# Swaps in a minibinder for a ribonuclease P protein

The target, the ribonuclease P protein component from Chitinophagia (possibly one domain of it): MSKIFTYQKKDKLKSRKQTQNLFSFGKSMTNAPLRLIYTLEKIETTDAANPMDLVLQAGVGAPTKQFKKAVQRNRVKRLLREAYRLAKPAFIAQLPLKDMRLNLFVLYMDTNVLPQSEINAKMVGLLNQLVKRIYGQA

The starting minibinder, 67 residues long: QDEDELEFDLYFLDGSSEEFVRSMIRAARRMIEQYSASAAAGDEEARRFIRVLRAMIRSLERYLRSQ

Here is the predicted structure of the unmutated complex.
């Protein structure tokens, strides 16, 4: 049995990659009222001499049951979008990862809508927790 | 009561891709399994979160079908 990290059509290419440890798992982190769901996966490439920068894809959301009025749902969406936009540069700067894909969603999990400044702080704290999990033990 | 279908208002911040959406569906399914014992034991937060995760999966699967 031979498994090759290089992408090639001639060999048996399985849908399941060999990465099984920290990567490829769905994980959750909480900094109330925010909850993060993420995956971190290794990108397999045929060219080890040219590592790819981190591929980061993000989304935000809120359940409609908690926010019955469309005005409030749109407000929560905008607050999360702005908080992520503000936090993203410092977040990316702490993740000098190569050949990795990070996918995440940030969900708003409370009926009470916090002010923008508090959501901003919660987003930064949440993303800092993620950085520590990716790089740190303890 | 909770007859209003739980919908999830999702917004992609860095663009979307089939791989991103499928990765998030897998993560949500795994978390439903993770919280299932707590929900069965009566943990209301776990039950509520599972409903959110299911709504998230429905929205993401709908996106995939619409291409």
């Amino acid at each position: 049995m031979s498994k090759i990290f290089t992408y090639q059509k001639k060999d048996k290419l399985k849908s399941r990659k060999q990465t099984q440890n920290l990567f490829s798992f769905g994980k959750s982190m909480t900094n109330a009222p925010l909850r993060l769901i993420y995956t971190l996966e290794k990108i397999e490439t045929t060219d080890a001499a040219n590592p790819m920068d981190l591929v980061l894809q993000a989304g935000v959301g809120a359940p409609t049951k908690q926010f019955k009025k469309a005005v409030q749902r749109n407000r929560v969406k905008r607050l999360l979008r702005e908080a992520y936009r503000l936090a993203k540069p410092a977040f990316i700067a702490q993740l000098p990862l190569k050949d990795m894909r990070l996918n995440l969603f940030v969900l708003y999990m409370d009926t009470n809508v916090l002010p923008q400044s508090e959501i901003n702080a919660k987003m930064v704290g949440l993303l800092n927790q993620l950085v520590k999990r990716i790089y740190g033990q303890a | 009561q909770d007859e209003d279908e739980l919908e999830f208002d999702l917004y992609f911040l860095d663009g979307s891709s089939e791989e991103f959406v499928r990765s998030m569906i897998r993560a949500a399914r795994r978390m439903i399994e993770q919280y299932s014992a707590s929900a069965a034991a009566g943990d209301e937060e776990a039950r509520r979160f599972i409903r959110v995760l299911r709504a998230m999966i429905r929205s993401l699967e709908r996106y995939l079908r619409s291409q």

The site spans target strands carrying Ile37, Ala58 to Ala62 and Phe105, with helical residues such as Arg81, Tyr84 and Lys88 alongside. The binder presents one strand and two helices. All structures and outcomes here are model predictions, untested by experiment.

Each mutant is compared with the current lead, initially the starting design.

## p.Asp14Asn + p.Phe20Leu

Q: Binder Asp14 bonds to target Ala58, Tyr84 and Lys88, while binder Phe20 lies against target Gln57, Ala58, Asn103 and Phe105. What do these swaps do?

A: They are expected to hurt. Neutral Asn14 gives up the hydrogen bonds and the Lys88 salt bridge, and Leu20 retains only Gln57 and Asn103. Lost charge, lost bulk or both could be responsible.

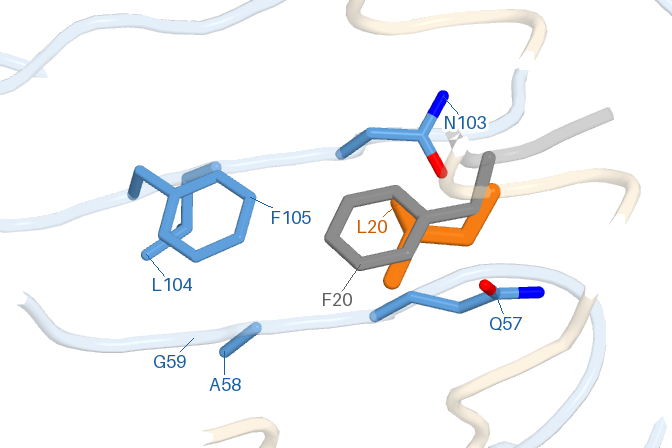
Binder p.Phe20Leu near target Gln57, Asn103 and Phe105, with the old side chain gray, the new one orange and target residues blue. In every panel, a dashed line is a polar contact in that particular model; the text counts only contacts that most of the models share.

## p.Ser16Gln + p.Met56Asn

Q: In the binder, loop residue Ser16 grazes target Gln57, and Met56 on the second helix rests on target Phe105. How does this mutant fare?

A: It is expected to hurt badly, and no reliable bound arrangement emerges. A short polar amide probably suits Phe105 poorly, though the loop swap may contribute.

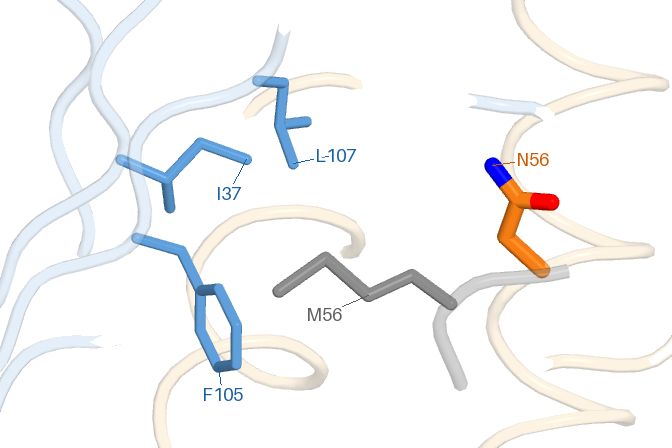
Binder p.Met56Asn, drawn in the lead's pose, with target Ile37, Phe105 and Leu107.

## p.Met31Gln + p.Arg48Pro

Q: The binder's Met31 covers target Lys27, Ser28 and Ile37, and its Arg48 hydrogen-bonds to the target's Met109 backbone. What happens when both change?

A: Expect the pair to hurt severely. The binder shifts, with Gln31 bonding to the backbone of target Phe23 and Ser24, and Pro48 just brushing target Arg35. Proline may disturb the second helix, while glutamine removes a nonpolar contact.

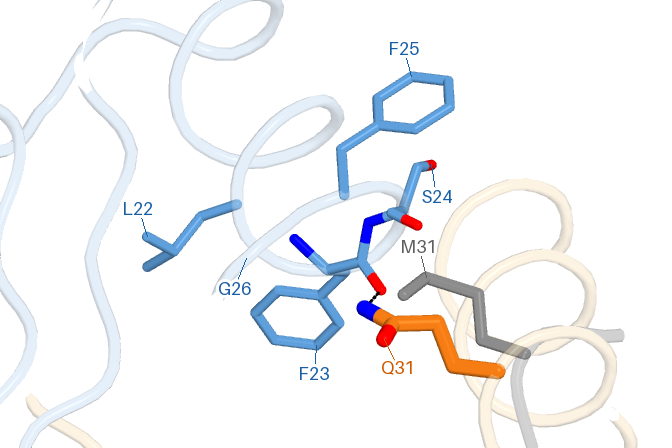
Binder p.Met31Gln, old and new binders superimposed, with target Phe23, Ser24 and Phe25.

## p.Phe12Leu + p.Met56Thr

Q: Binder Phe12, on the strand, and binder Met56 both touch target Phe105. What is the effect of smaller side chains?

A: This mutant is expected to hurt. Leu12 still meets Phe105, but Thr56 hardly reaches it or target Ile37. Thinner coverage of this hydrophobic patch is a plausible cause.

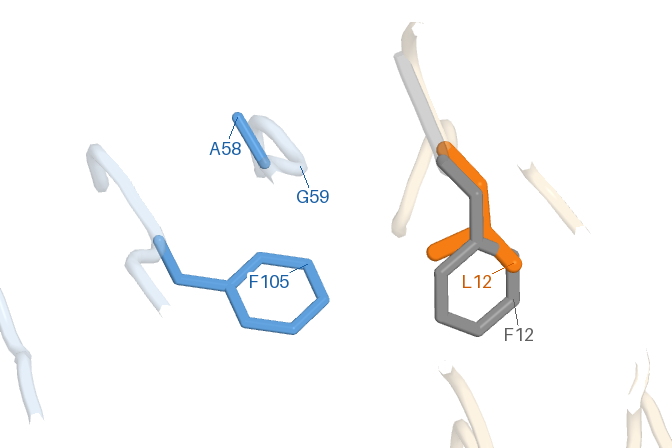
Binder p.Phe12Leu with target Ala58, Gly59 and Phe105.

## p.Ser16Asn + p.Met24Arg

Q: Binder Ser16 has little contact with target Gln57, whereas binder Met24, on the first helix, sits against target Asn103, Leu104 and Phe105. What follows from these swaps?

A: They are expected to hurt greatly, leaving the binder without a dependable placement. Burying arginine's charge beside Phe105 is probably costly, although Asn16 cannot be cleared.

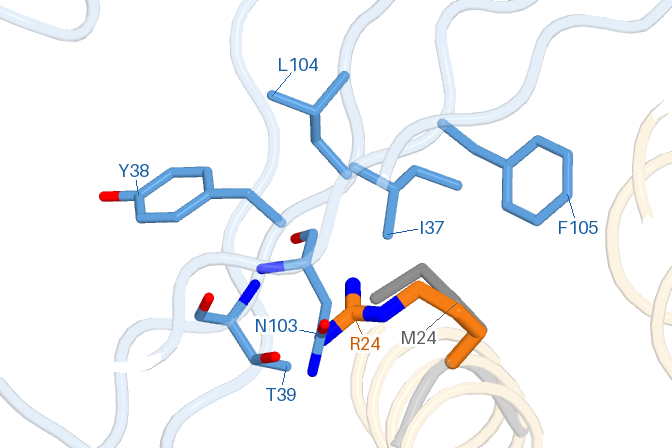
Binder p.Met24Arg, drawn in the lead's pose, with target Ile37, Asn103 and Phe105.

## p.Gly15Ile + p.Met56Tyr

Q: Binder Gly15 skims target Gln57, and binder Met56 contacts target Phe105. What does added bulk do?

A: It is expected to hurt considerably. Tyr56 reaches target Ile37, Phe105 and Leu107, and Ile15 still only skims Gln57, but binder Asp14 and Ser17 each lose a hydrogen bond. The loop may need glycine's flexibility, or tyrosine may crowd the interface.

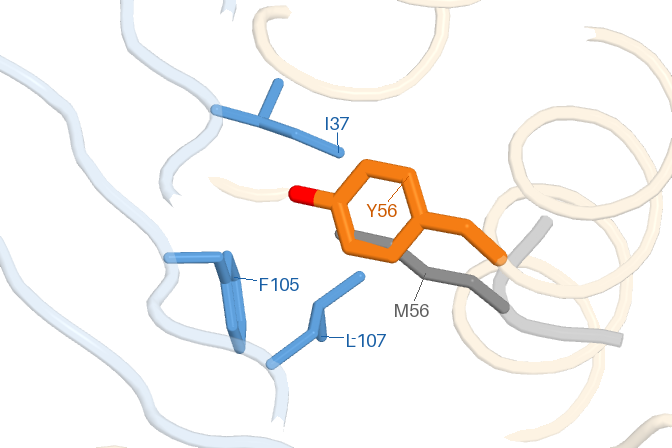
Binder p.Met56Tyr with target Ile37, Phe105 and Leu107.

## p.Glu19Lys + p.Phe20Asp

Q: Binder Glu19 forms a salt bridge with target Arg101, close to target Glu41. Next to it, binder Phe20 spans target Gln57 to Phe105. How do the new charges fare?

A: They are expected to hurt sharply. Lys19 faces the like charge of Arg101, and Asp20 takes over the salt bridge but keeps only Gln57 of the ring's partners. An ion pair seems a poor substitute for aromatic packing.

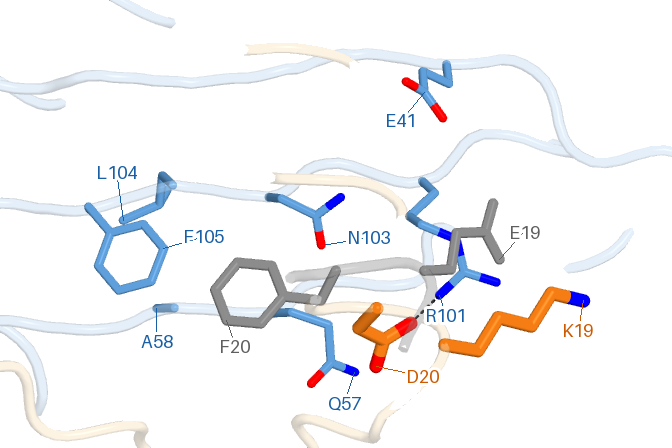
Binder p.Glu19Lys + p.Phe20Asp with target Glu41, Gln57, Arg101 and Phe105.

## p.Phe20Ile + p.Phe49Asn

Q: The binder's Phe20 touches four target residues including Phe105, and its Phe49 leans on target Arg35 and Ile37. What comes of replacing both rings?

A: The change is expected to hurt. Ile20 touches only target Gln57, and Asn49 trades its packing for a hydrogen bond to Arg35. Both probably leave nonpolar surface uncovered.

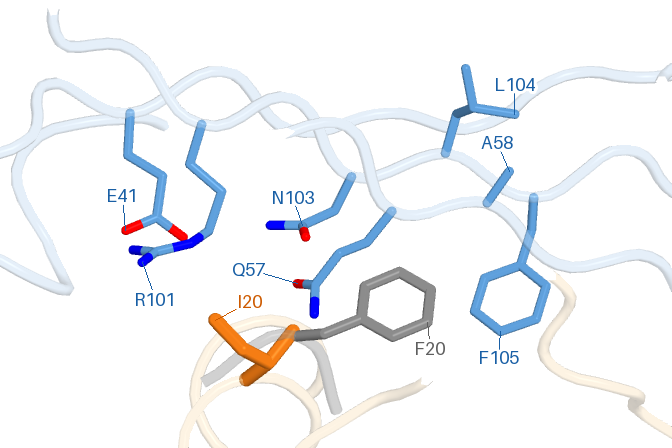
Binder p.Phe20Ile with target Gln57, Ala58, Asn103 and Phe105.

## p.Phe20Ser + p.Met56Tyr

Q: Binder Phe20 and Met56 share target Phe105 as a partner. What if one shrinks while the other grows?

A: Together the swaps are expected to hurt a great deal. Ser20 offers just a hydrogen bond to target Gln57, and Tyr56 stays on Phe105. A ring at 56 apparently cannot replace the one at 20, and may itself fit poorly.

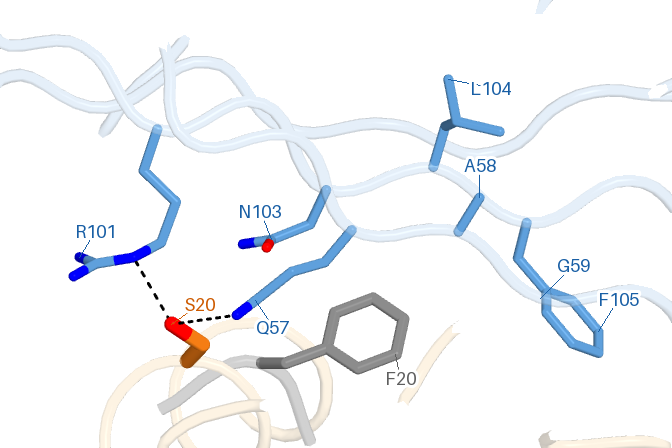
Binder p.Phe20Ser with target Gln57, Asn103 and Phe105.

## p.Ser23Thr + p.Arg48Phe

Q: Binder Ser23 hydrogen-bonds to target Asn103, and binder Arg48 to the backbone of target Met109. What do these replacements bring?

A: They are expected to help, and this mutant becomes the current lead. Thr23 rests on target Thr39 and Phe48 on Met109, which binder Phe8 now also reaches. Nonpolar packing may be worth more here than the two hydrogen bonds, though neither swap is tested alone.

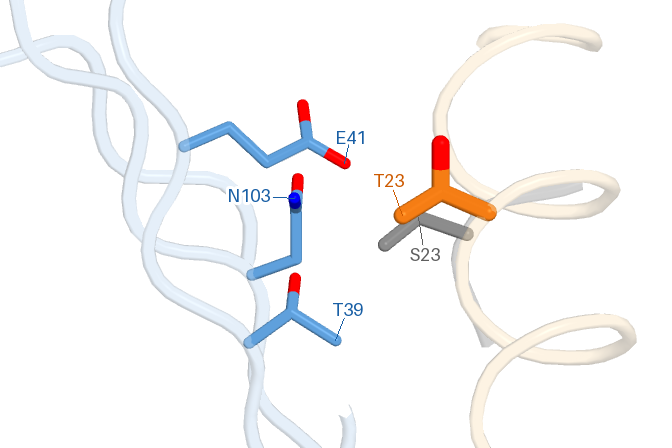
Binder p.Ser23Thr with target Thr39, Glu41 and Asn103.

## p.Glu3Asn + p.Met24Lys

Q: Binder Glu3 has no lasting partner, while binder Met24 now contacts target Ile37, Asn103 and Phe105. How does this pair compare?

A: It is expected to hurt. The binder docks differently, with Asn3 bonded backbone to backbone with target Lys65, and Lys24 near the like charge of target Arg101. As with arginine, a charge at 24 seems ill suited to the hydrophobic patch.

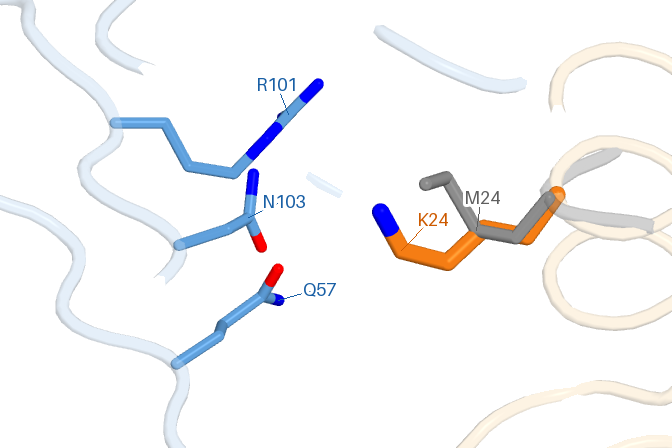
Binder p.Met24Lys, old and new binders superimposed, with target Gln57, Arg101 and Asn103.

## p.Glu19Arg + p.Phe49Trp

Q: Binder Glu19 pairs with target Arg101, and binder Phe49 lies on target Ser28, Arg35 and Ile37. What do a reversed charge and a larger ring do?

A: This combination is expected to help, and both swaps join the current lead. Arg19 forms a salt bridge with target Glu41 and lies along Arg101 despite their like charges. Trp49 keeps the same partners, perhaps covering them more fully, and binder Tyr35 gains a hydrogen bond to Ser28. Either swap could account for the gain.

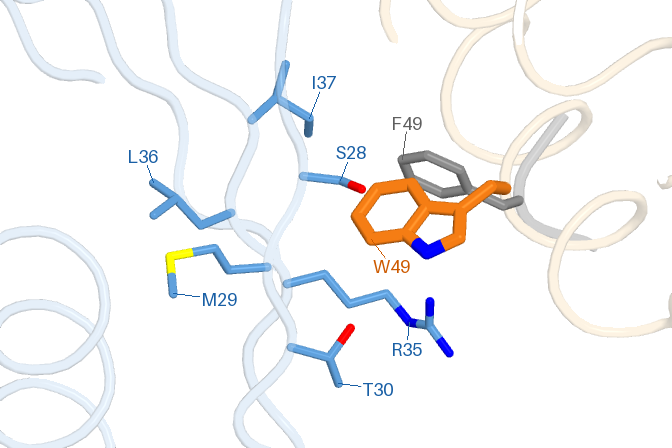
Binder p.Phe49Trp with target Ser28, Arg35 and Ile37.

## p.Leu13Glu + p.Phe48Tyr

Q: Binder Leu13 nestles against target Val60, Arg81 and Tyr84, and binder Phe48 against target Arg35 and Met109. What does extra polarity do?

A: Here it is expected to hurt. Glu13 gains a salt bridge with target Lys88 but leaves Val60 and Arg81. Tyr48 keeps Met109 and hydrogen-bonds to target Gln66, losing Arg35. The new polar bonds probably fail to repay the lost packing.

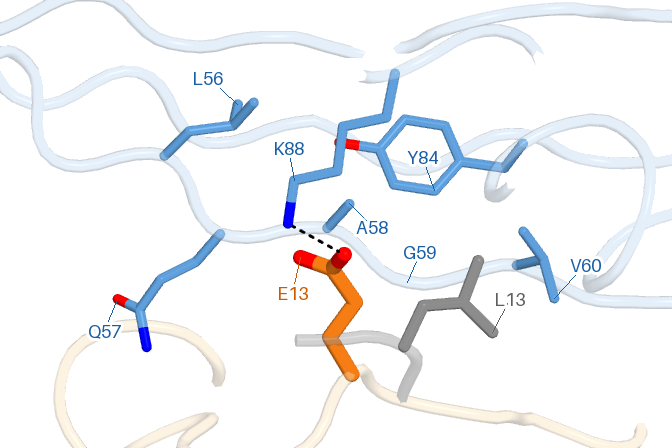
Binder p.Leu13Glu with target Val60, Tyr84 and Lys88.

## p.Glu7Tyr + p.Ser17Lys

Q: Binder Glu7 makes backbone hydrogen bonds with target Thr64, and binder Ser17 now only grazes target Gln57. How does this mutant do?

A: The swaps are expected to hurt. Tyr7 keeps only the backbone-to-backbone bond, Lys17 finds no steady partner, and binder Arg19 loses its bridge to target Glu41. A more positive binder may suit this basic target less well, but the contacts give no clear cause.

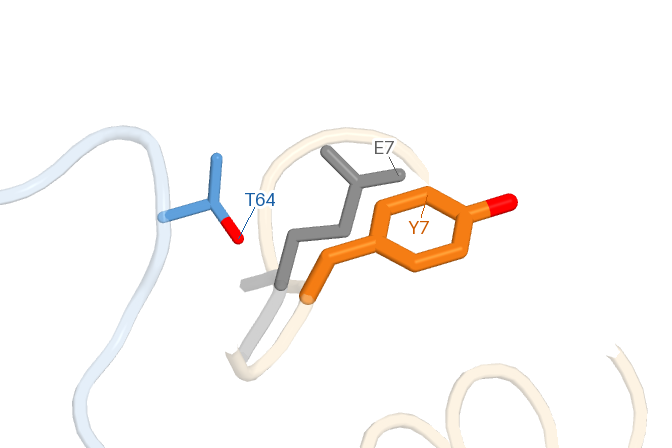
Binder p.Glu7Tyr with target Thr64.

## p.Asp14Phe + p.Phe20Tyr

Q: Binder Asp14 engages target Tyr84 and Lys88, and binder Phe20 still meets target Gln57, Ala58, Asn103 and Phe105. What is the effect of these aromatic swaps?

A: They are expected to hurt markedly, with no trustworthy docking. Phe14 cannot form aspartate's polar bonds, and Tyr20 may push a hydroxyl into a snug space; their separate effects are unknown.

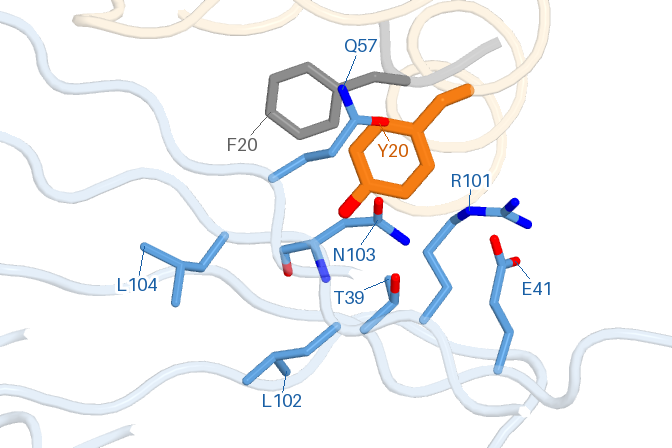
Binder p.Phe20Tyr, drawn in the lead's pose, with target Gln57, Arg101 and Asn103.

## p.Asp9Met + p.Glu45Lys

Q: The binder's Asp9 and Glu45 form salt bridges with target Arg73 and Arg35, respectively. What happens when both acids go?

A: Their removal is expected to hurt. Met9 keeps the backbone bond to target Ala62 and touches target Thr64 and Arg73, while Lys45 has no stable contact. Losing both salt bridges is the likely reason.

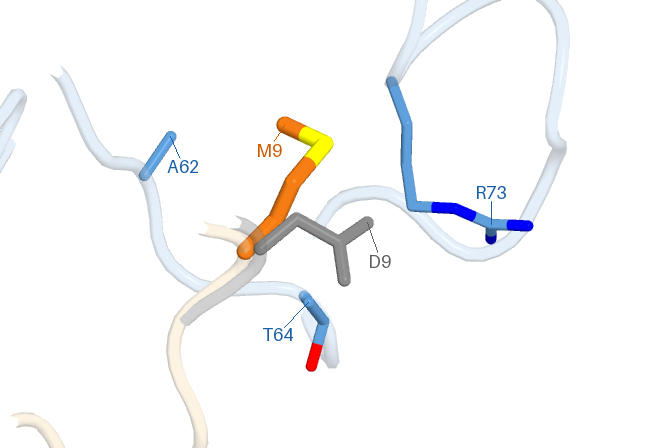
Binder p.Asp9Met with target Ala62, Thr64 and Arg73.

## The resulting design

The best design overall carries p.Glu19Arg + p.Ser23Thr + p.Arg48Phe + p.Phe49Trp. These swaps are expected to help greatly relative to the start, and the interface is predicted with confidence.

Its sequence: QDEDELEFDLYFLDGSSERFVRTMIRAARRMIEQYSASAAAGDEEARFWIRVLRAMIRSLERYLRSQ

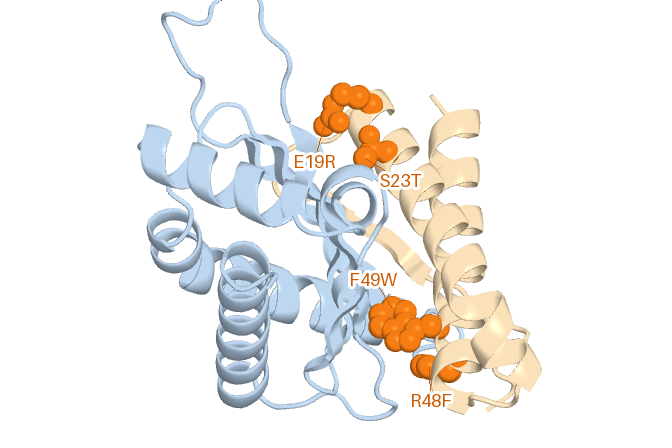
The final complex, with the target pale blue, the binder pale orange and side chains that differ from the start as orange spheres.

## What this target wants

The predictions favor a binder whose residues 7, 9, 11 and 13 pair through their backbones with target Thr64, Ala62, Val60 and Ala58. Beside them, hydrophobic side chains cover target Phe105, notably binder Phe12, Phe20, Met24 and Met56. Binder Leu13 covers target Val60 and Tyr84, while binder Met31, Phe48 and Trp49 cover the surface around target Ile37, Arg35 and Met109.

At the rim, the models prefer acids at binder positions 9, 14 and 45, facing target Arg73, Lys88 and Arg35. Binder Arg19 reaches target Glu41, and Thr23 accompanies one of the gains.

Because every mutant carries two swaps, single-position advice remains an inference. The predictions argue against replacing binder Phe20 or Met56, placing a charge at 13 or 24, putting proline in the second helix, or removing the acids that meet the target's basic residues.